User: The target is bacterial small ribosomal subunit protein uS17.

Target sequence: MPKRILTGEVVSKSGSKTVKVKVTRRVPHPKYKKIVTLTKNYAAHDEKNQFNVGDKVRIQECRPLSATKRWEVLTAA

Starting nanobody, numbered sequentially: QVQLVESGGGLVQAGGSLRLSCAASGFTEEIWRMAWYRQAPGKEREWVAAISMSGGSTKYADSVKGRFTISRDNAKNTVYLQMNSLKPEDTAVYYCYVYTERDYWGQGTQVTVSA

Folding the sequences together gives this model.
């Protein structure tokens, strides 16, 4: 399967080289014709510690780095 | 159309200073951050410094902290890298990098620091 890429905002940093990225999606409600806003936080690896809270970021799905960290920041190395 | 124009590179003696500029134009999408990378011959390209376009926060590689300063002029979509106390190991081609939903790279400008 192709690796998924998401866009979000760094809302916190934790541990060694981990950022929490808030991803917001706007989707039509399946039953009602309304747009709803869905948010989800993703733990993403930032190997070179290049991002700060408030930064917009692309994250890419990767092999699990831990039980909860399956994403990495997508930027130039 | 998108253009990145780097300038300010050159030859300088160790201990000297240079100021690099990167002017970005033609972007229709939001620029999230701008950064400098560098690549010495035979080595991998490495990140040097970055600045967030929303809050102006800065980050630096450990090897340049205290010597290099990244700054911006939002009126001109221009980012600067002030390089002080230059060392021979700072010799590299320096690339401007613009981070949006996509990656954009400048052509590079050569910085050479002689002993």
């Amino acid at each position: 399967m192709p690796k998924r890429i998401l866009t979000g905002e760094v809302v916190s940093k934790s541990g060694s080289k981990t950022v929490k990225v808030k991803v917001t999606r706007r989707v039509p409600h399946p039953k009602y014709k309304k747009i709803v806003t869905l948010t989800k936080n993703y733990a993403a690896h930032d190997e070179k510690n290049q991002f700060n809270v408030g930064d917009k970021v692309r994250i890419q799905e990767c092999r699990p780095l831990s039980a909860t960290k399956r994403w990495e920041v997508l930027t130039a190395a | 159309q998108v253009q990145l124009v780097e300038s300010g590179g050159g030859l300088v003696q160790a201990g000297g200073s240079l100021r690099l500029s990167c002017a970005a134009s033609g972007f229709t999408e939001e620029i999230w951050r701008m950064a400098w990378y560098r690549q010495a011959p035979g080595k991998e390209r490495e990140w040097v410094a970055a600045i967030s376009m929303s809050g102006g926060s800065t980050k630096y590689a450990d090897s340049v902290k205290g010597r290099f300063t990244i700054s911006r002029d939002n009126a001109k979509n221009t980012v600067y890298l002030q390089m002080n106390s230059l060392k021979p190991e700072d010799t590299a081609v320096y690339y401007c990098y613009v981070y949006t939903e996509r990656d954009y790279w400048g052509q590079g400008t050569q910085v050479t620091v002689s002993a």

Model: All structures and binding changes here come from a model's predictions for each variant, not from measurement.

User: The first candidate carries K59S and Y97N. Binder K59, in CDR2, contacts target N49 and Q50 near K13; Y97, in CDR3, hydrogen-bonds to target T75 and A76. Is the predicted effect on affinity positive, negative, or null?

Model: Positive, so this becomes the reference. S59 hydrogen-bonds to the target's Q50 backbone, while N97 only grazes A76. Removing a positive charge beside target K13 plausibly relieves repulsion, though either substitution could account for the gain.

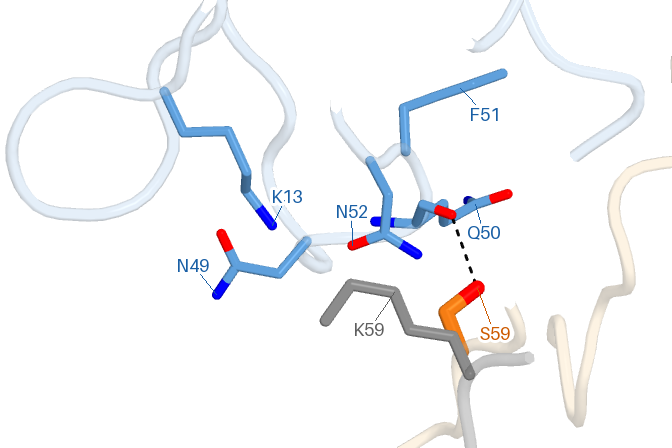
K59S near target K13, N49 and Q50, with the old side chain gray, the new one orange and target residues blue. Throughout, dashed lines are the polar contacts of just the one model drawn; the text counts only contacts that most of the models share.

User: Next come N97Y and Y99M in CDR3. N97 grazes target A76; Y99 lies against F51, V57 and R58 and hydrogen-bonds to the R58 and L74 backbones. Is this variant expected to bind worse?

Model: Yes, far worse. Y97 only brushes target R58 and T75. M99 rests against K56, V57 and R58 but loses F51 and both hydrogen bonds, and binder E30 loses its salt bridge to K56. Losing tyrosine's ring and polar tip is a likely cause, though it isn't isolated here.

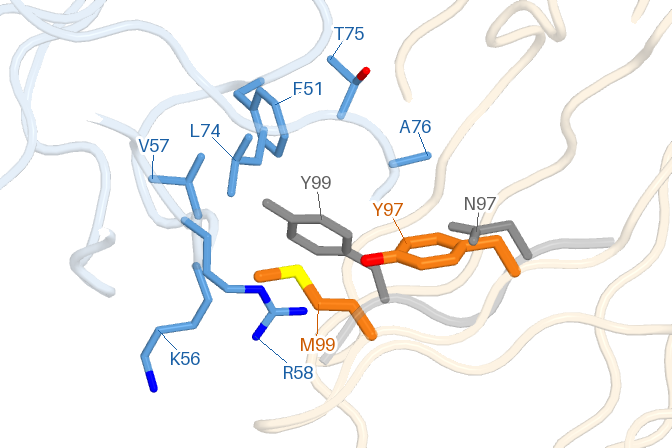
Y99M and N97Y with target F51, V57, R58 and T75.

User: In CDR2, S52 hydrogen-bonds to target D55, and S57 lightly touches N52 and D55. Would S52L with S57T be predicted to bind less well than the reference?

Model: Yes, much less well, and the model cannot place it reliably. Leucine cannot hydrogen-bond to the aspartate and may crowd it, but S57T could also contribute.

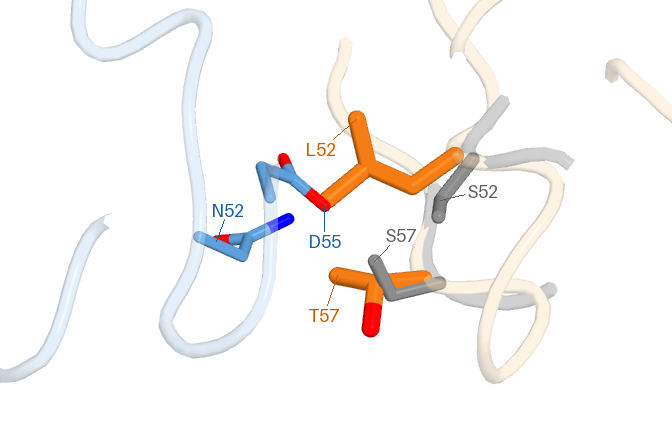
S52L and S57T laid onto the reference pose, beside target N52 and D55.

User: Y99D alone replaces the tyrosine lying against target F51, V57 and R58. Is the computed effect positive, negative, or null?

Model: Strongly negative. D99 forms a salt bridge with target R58, but the tyrosine's packing and backbone hydrogen bonds disappear, as does binder T100's bond to R58. A charge pair apparently cannot replace a ring covering this partly hydrophobic patch.

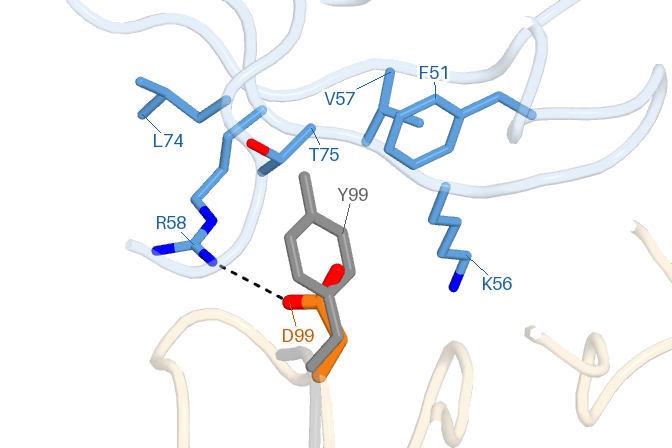
Y99D with target F51, V57, R58 and L74.

User: S52I changes the serine bonded to target D55, and E101D shortens a CDR3 residue that skims R58. Is this pair predicted to bind worse?

Model: Yes, far worse, with no dependable pose. Both candidates with a bulky hydrophobic residue at binder position 52 fare badly, suggesting that target D55 needs a small polar partner, although each includes a second substitution.

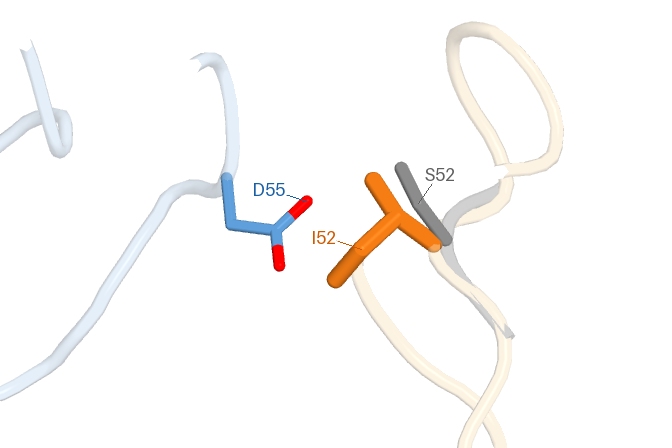
S52I laid onto the reference pose, beside target D55.

User: What about T58S with Y99I? Binder T58, in CDR2, bonds through its backbone to target N52, and Y99 covers F51, V57 and R58. Would modelled binding fall below the reference?

Model: Yes, far below, and the pose is uncertain. Serine could in principle keep a backbone bond, whereas isoleucine lacks tyrosine's reach and hydroxyl. That makes Y99I the likelier cause, without proving it.

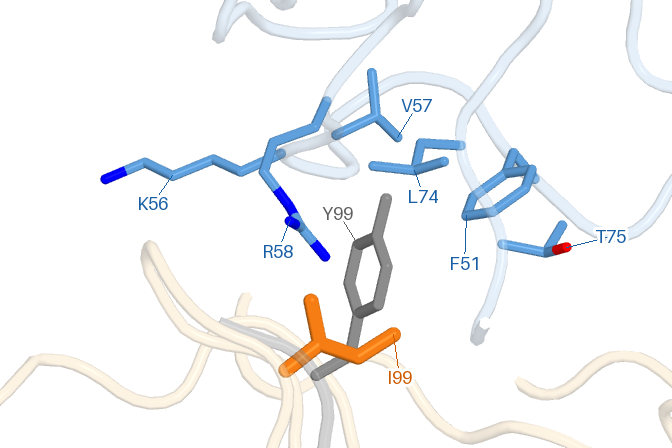
Y99I with target F51, V57, R58 and L74.

User: Another candidate combines S54P and D103N. S54, in CDR2, grazes target G54; D103, in CDR3, forms a salt bridge with R58 and rests on A76. Is the predicted effect positive, negative, or null?

Model: Negative. P54 makes no consistent target contact, and N103 keeps A76 but loses the salt bridge. The missing charge may matter, or proline may constrain CDR2 unfavorably; the pair doesn't separate these explanations.

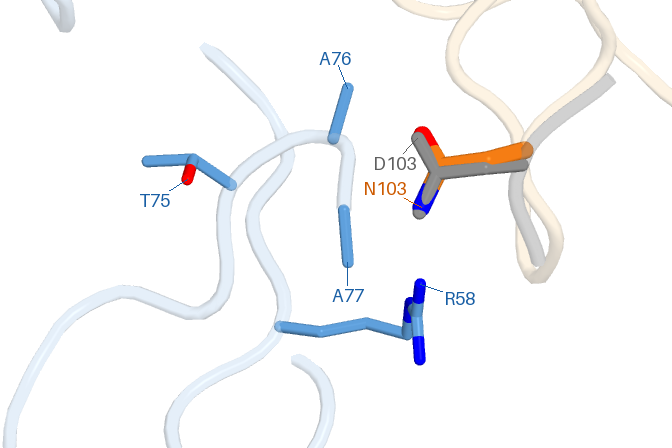
D103N with target R58, T75, A76 and A77.

User: S54T enlarges the binder serine that grazes target G54. Is this variant expected to bind worse?

Model: No, about equally, so the reference stays. T54 makes the same glancing contact, and its extra methyl group seems to meet neither an obstacle nor a useful surface.

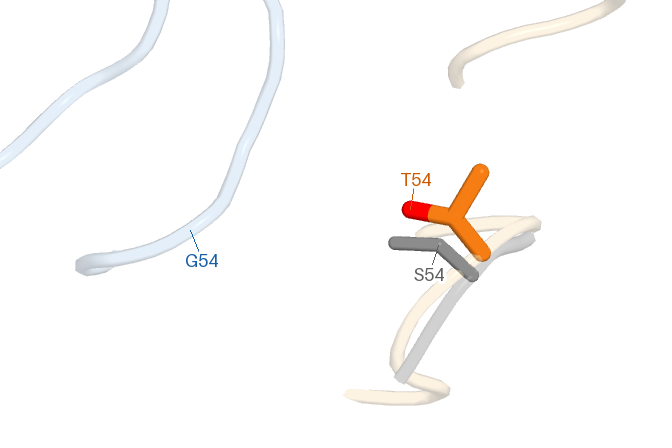
S54T beside target G54.

User: Now take S57N with E101D. S57 lightly touches target N52 and D55, and E101 skims R58. Would this be predicted to bind less well than the reference?

Model: No, about as well, and it isn't carried forward. N57 leans on target N52 and hydrogen-bonds to D55 and the V53 backbone, while D101 still skims R58. The new bonds bring no evident gain, perhaps because they merely replace bonds to water. E101D looks tolerable here, which points toward S52I in the earlier pairing.

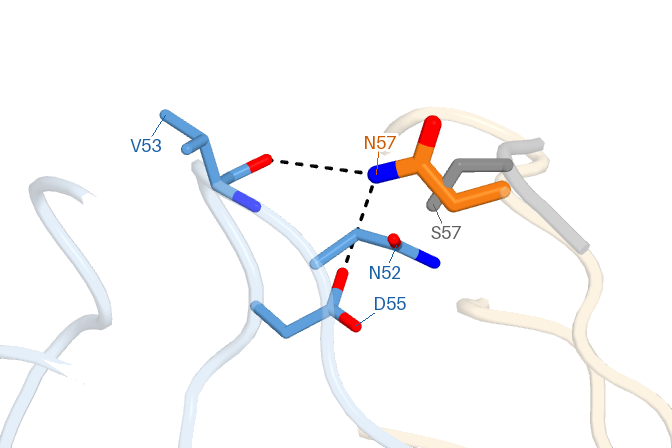
S57N with target N52, V53 and D55.

User: S54D comes with T100I. S54 grazes target G54, and T100, in CDR3, bonds through its backbone to R58. Is the computed effect positive, negative, or null?

Model: Strongly negative, with no reliable placement on the target. An aspartate at binder position 54 might repel target D55, or isoleucine might disturb CDR3, but there are no trustworthy contacts to decide between them.

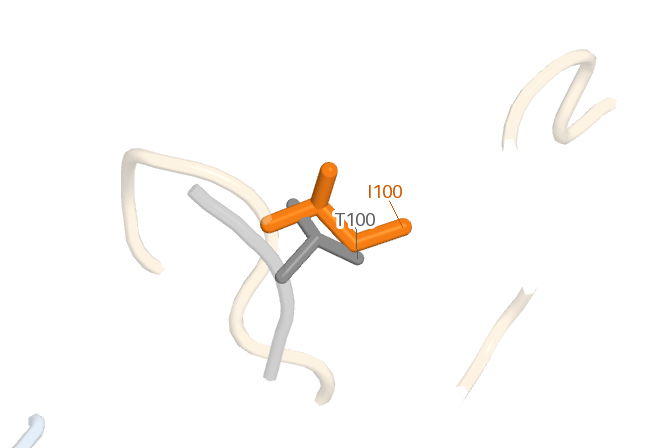
T100I laid onto the reference pose, with no target residue close enough to be drawn.

User: Y99E puts a longer acid where tyrosine meets target F51, V57 and R58. Is it predicted to bind worse?

Model: Yes, far worse. Like aspartate, E99 pairs with target R58 while giving up the ring's packing and both backbone bonds, and binder T100 again loses its bond to R58. Extra length evidently doesn't make a carboxylate a replacement for tyrosine.

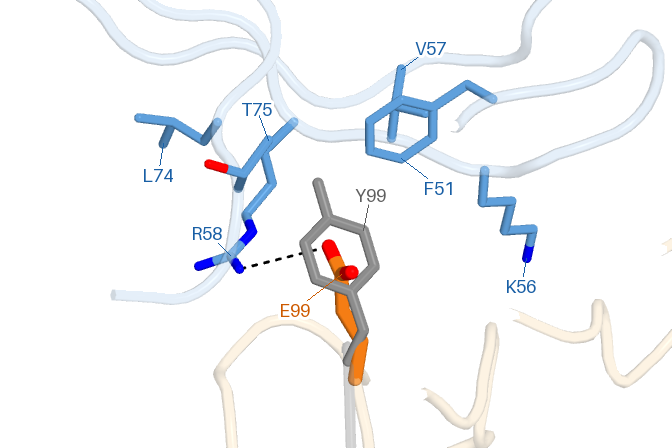
Y99E with target F51, V57, R58 and L74.

User: S57Y replaces the serine lightly touching target N52 and D55. Would it be expected to bind less well than the reference?

Model: No, better, and it becomes the reference. Y57 lies along target Q50, F51 and N52 and hydrogen-bonds to the N49 backbone. Binder S54 gains a bond to D55 and Y99 regains contact with T75, although S59 loses its hold on Q50. The ring probably helps by covering loop surface that serine and asparagine cannot span.

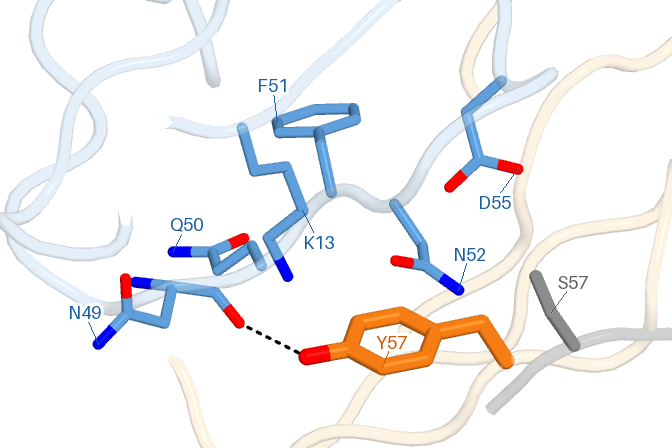
S57Y with target N49, Q50, F51 and N52.

User: In this reference, Y99 contacts target F51, V57, R58 and T75 and bonds to the R58 and L74 backbones. Is the predicted effect of Y99W positive, negative, or null?

Model: Strongly negative, and no convincing pose emerges. Tryptophan is aromatic but wider, and it lacks the hydroxyl. Together with the other substitutions here, this suggests that the site needs tyrosine's particular shape and hydrogen bonding.

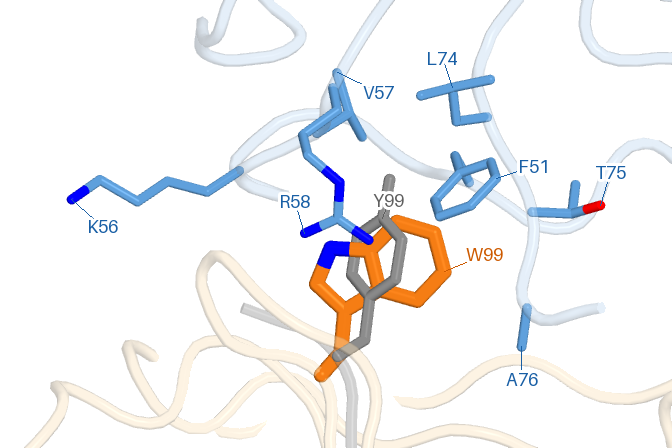
Y99W with target F51, V57, R58, L74 and T75.

User: W32, in CDR1, rests against target T7 and K56. Is the W32D variant expected to bind worse?

Model: Yes, far worse, and its position on the target is unresolved. Although aspartate could attract K56, it probably cannot replace the broad ring covering the threonine and the lysine's hydrocarbon stem.

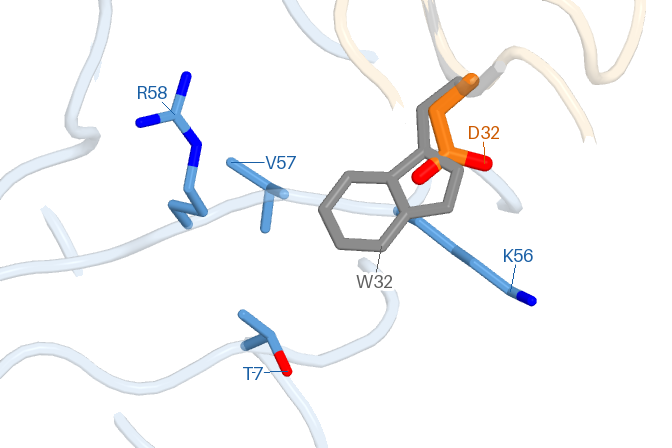
W32D laid onto the reference pose, with target T7, K56, V57 and R58.

User: Binder S54 now hydrogen-bonds to target D55. Would S54T in this setting be predicted to bind less well than the reference?

Model: No, about as well, so serine stays. T54 keeps the bond to D55, consistent with either small hydroxyl-bearing side chain serving here.

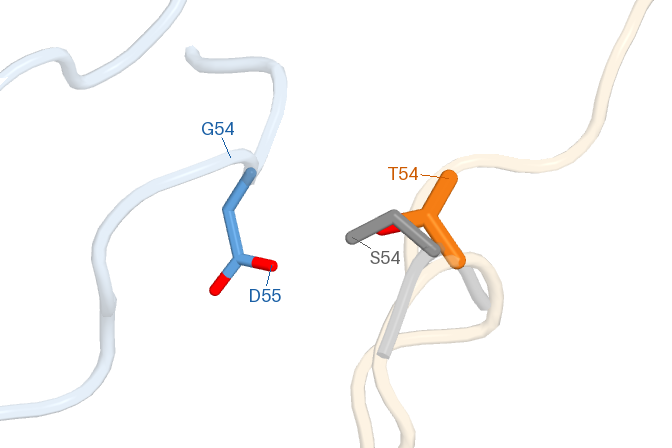
S54T with target G54 and D55.

User: Consider S59N with R102E. S59 now only brushes target N49 and Q50, and R102, in CDR3, skims R58. Is the computed effect positive, negative, or null?

Model: Negative. N59 bonds to the target's N49 backbone and sits against Q50, but binder Y57 loses those same contacts, and S54 loses its bond to D55. E102 still only skims R58, despite its opposite charge. Asparagine may be competing with Y57 for the loop, though R102E could share responsibility.

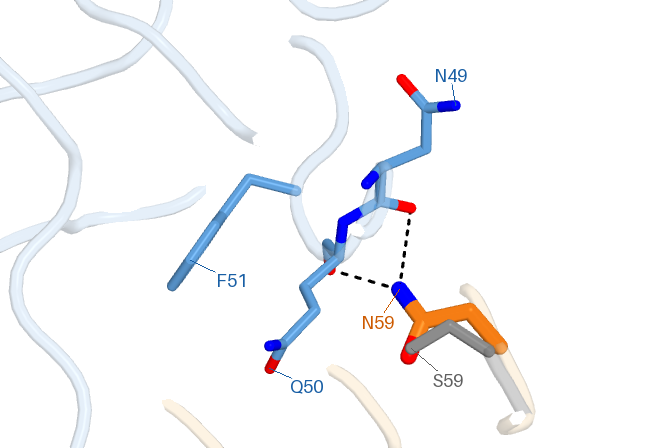
S59N with target N49, Q50 and F51.

User: Which design comes out best overall?

Model: The one carrying S57Y, K59S and Y97N. It is predicted to bind far better than the starting nanobody, with moderate confidence in its interface.

Its sequence is: QVQLVESGGGLVQAGGSLRLSCAASGFTEEIWRMAWYRQAPGKEREWVAAISMSGGYTSYADSVKGRFTISRDNAKNTVYLQMNSLKPEDTAVYYCNVYTERDYWGQGTQVTVSA

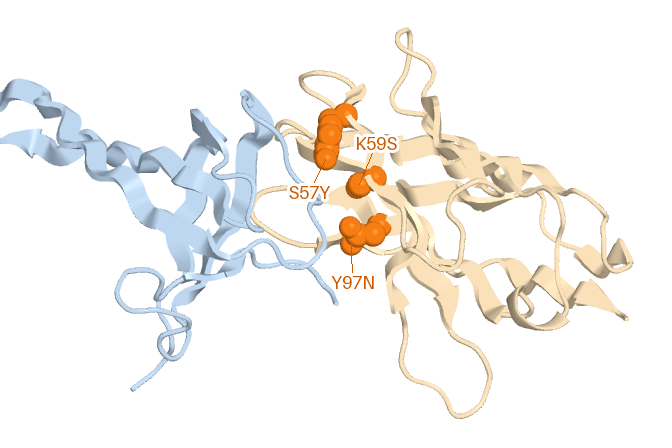
The final complex, with the target pale blue, the binder pale orange and side chains that differ from the start as orange spheres.

User: What does this target want from a binder?

Model: The predictions favor aromatic side chains at three binder positions. Y99 covers target F51, V57, R58 and T75 while bonding to the backbone, W32 covers T7 and K56, and Y57 lies along the N49 to N52 loop.

Around them, they favor small hydroxyl-bearing residues facing target D55, with serine at binder position 52 and serine or threonine at 54. A small neutral residue at 59 seems to leave room for Y57 and avoid repelling target K13. Binder E30 and D103 pair with target K56 and R58, while R33 and framework Y37, W47 and W105 add contacts, though none of these is tested alone.

The predictions argue against replacing Y99, even with another aromatic, or trading the rings at 32 and 99 for acids. Less certainly, since the evidence comes from paired substitutions, they disfavor hydrophobic bulk at 52, proline or aspartate at 54, and removing the charge at 103.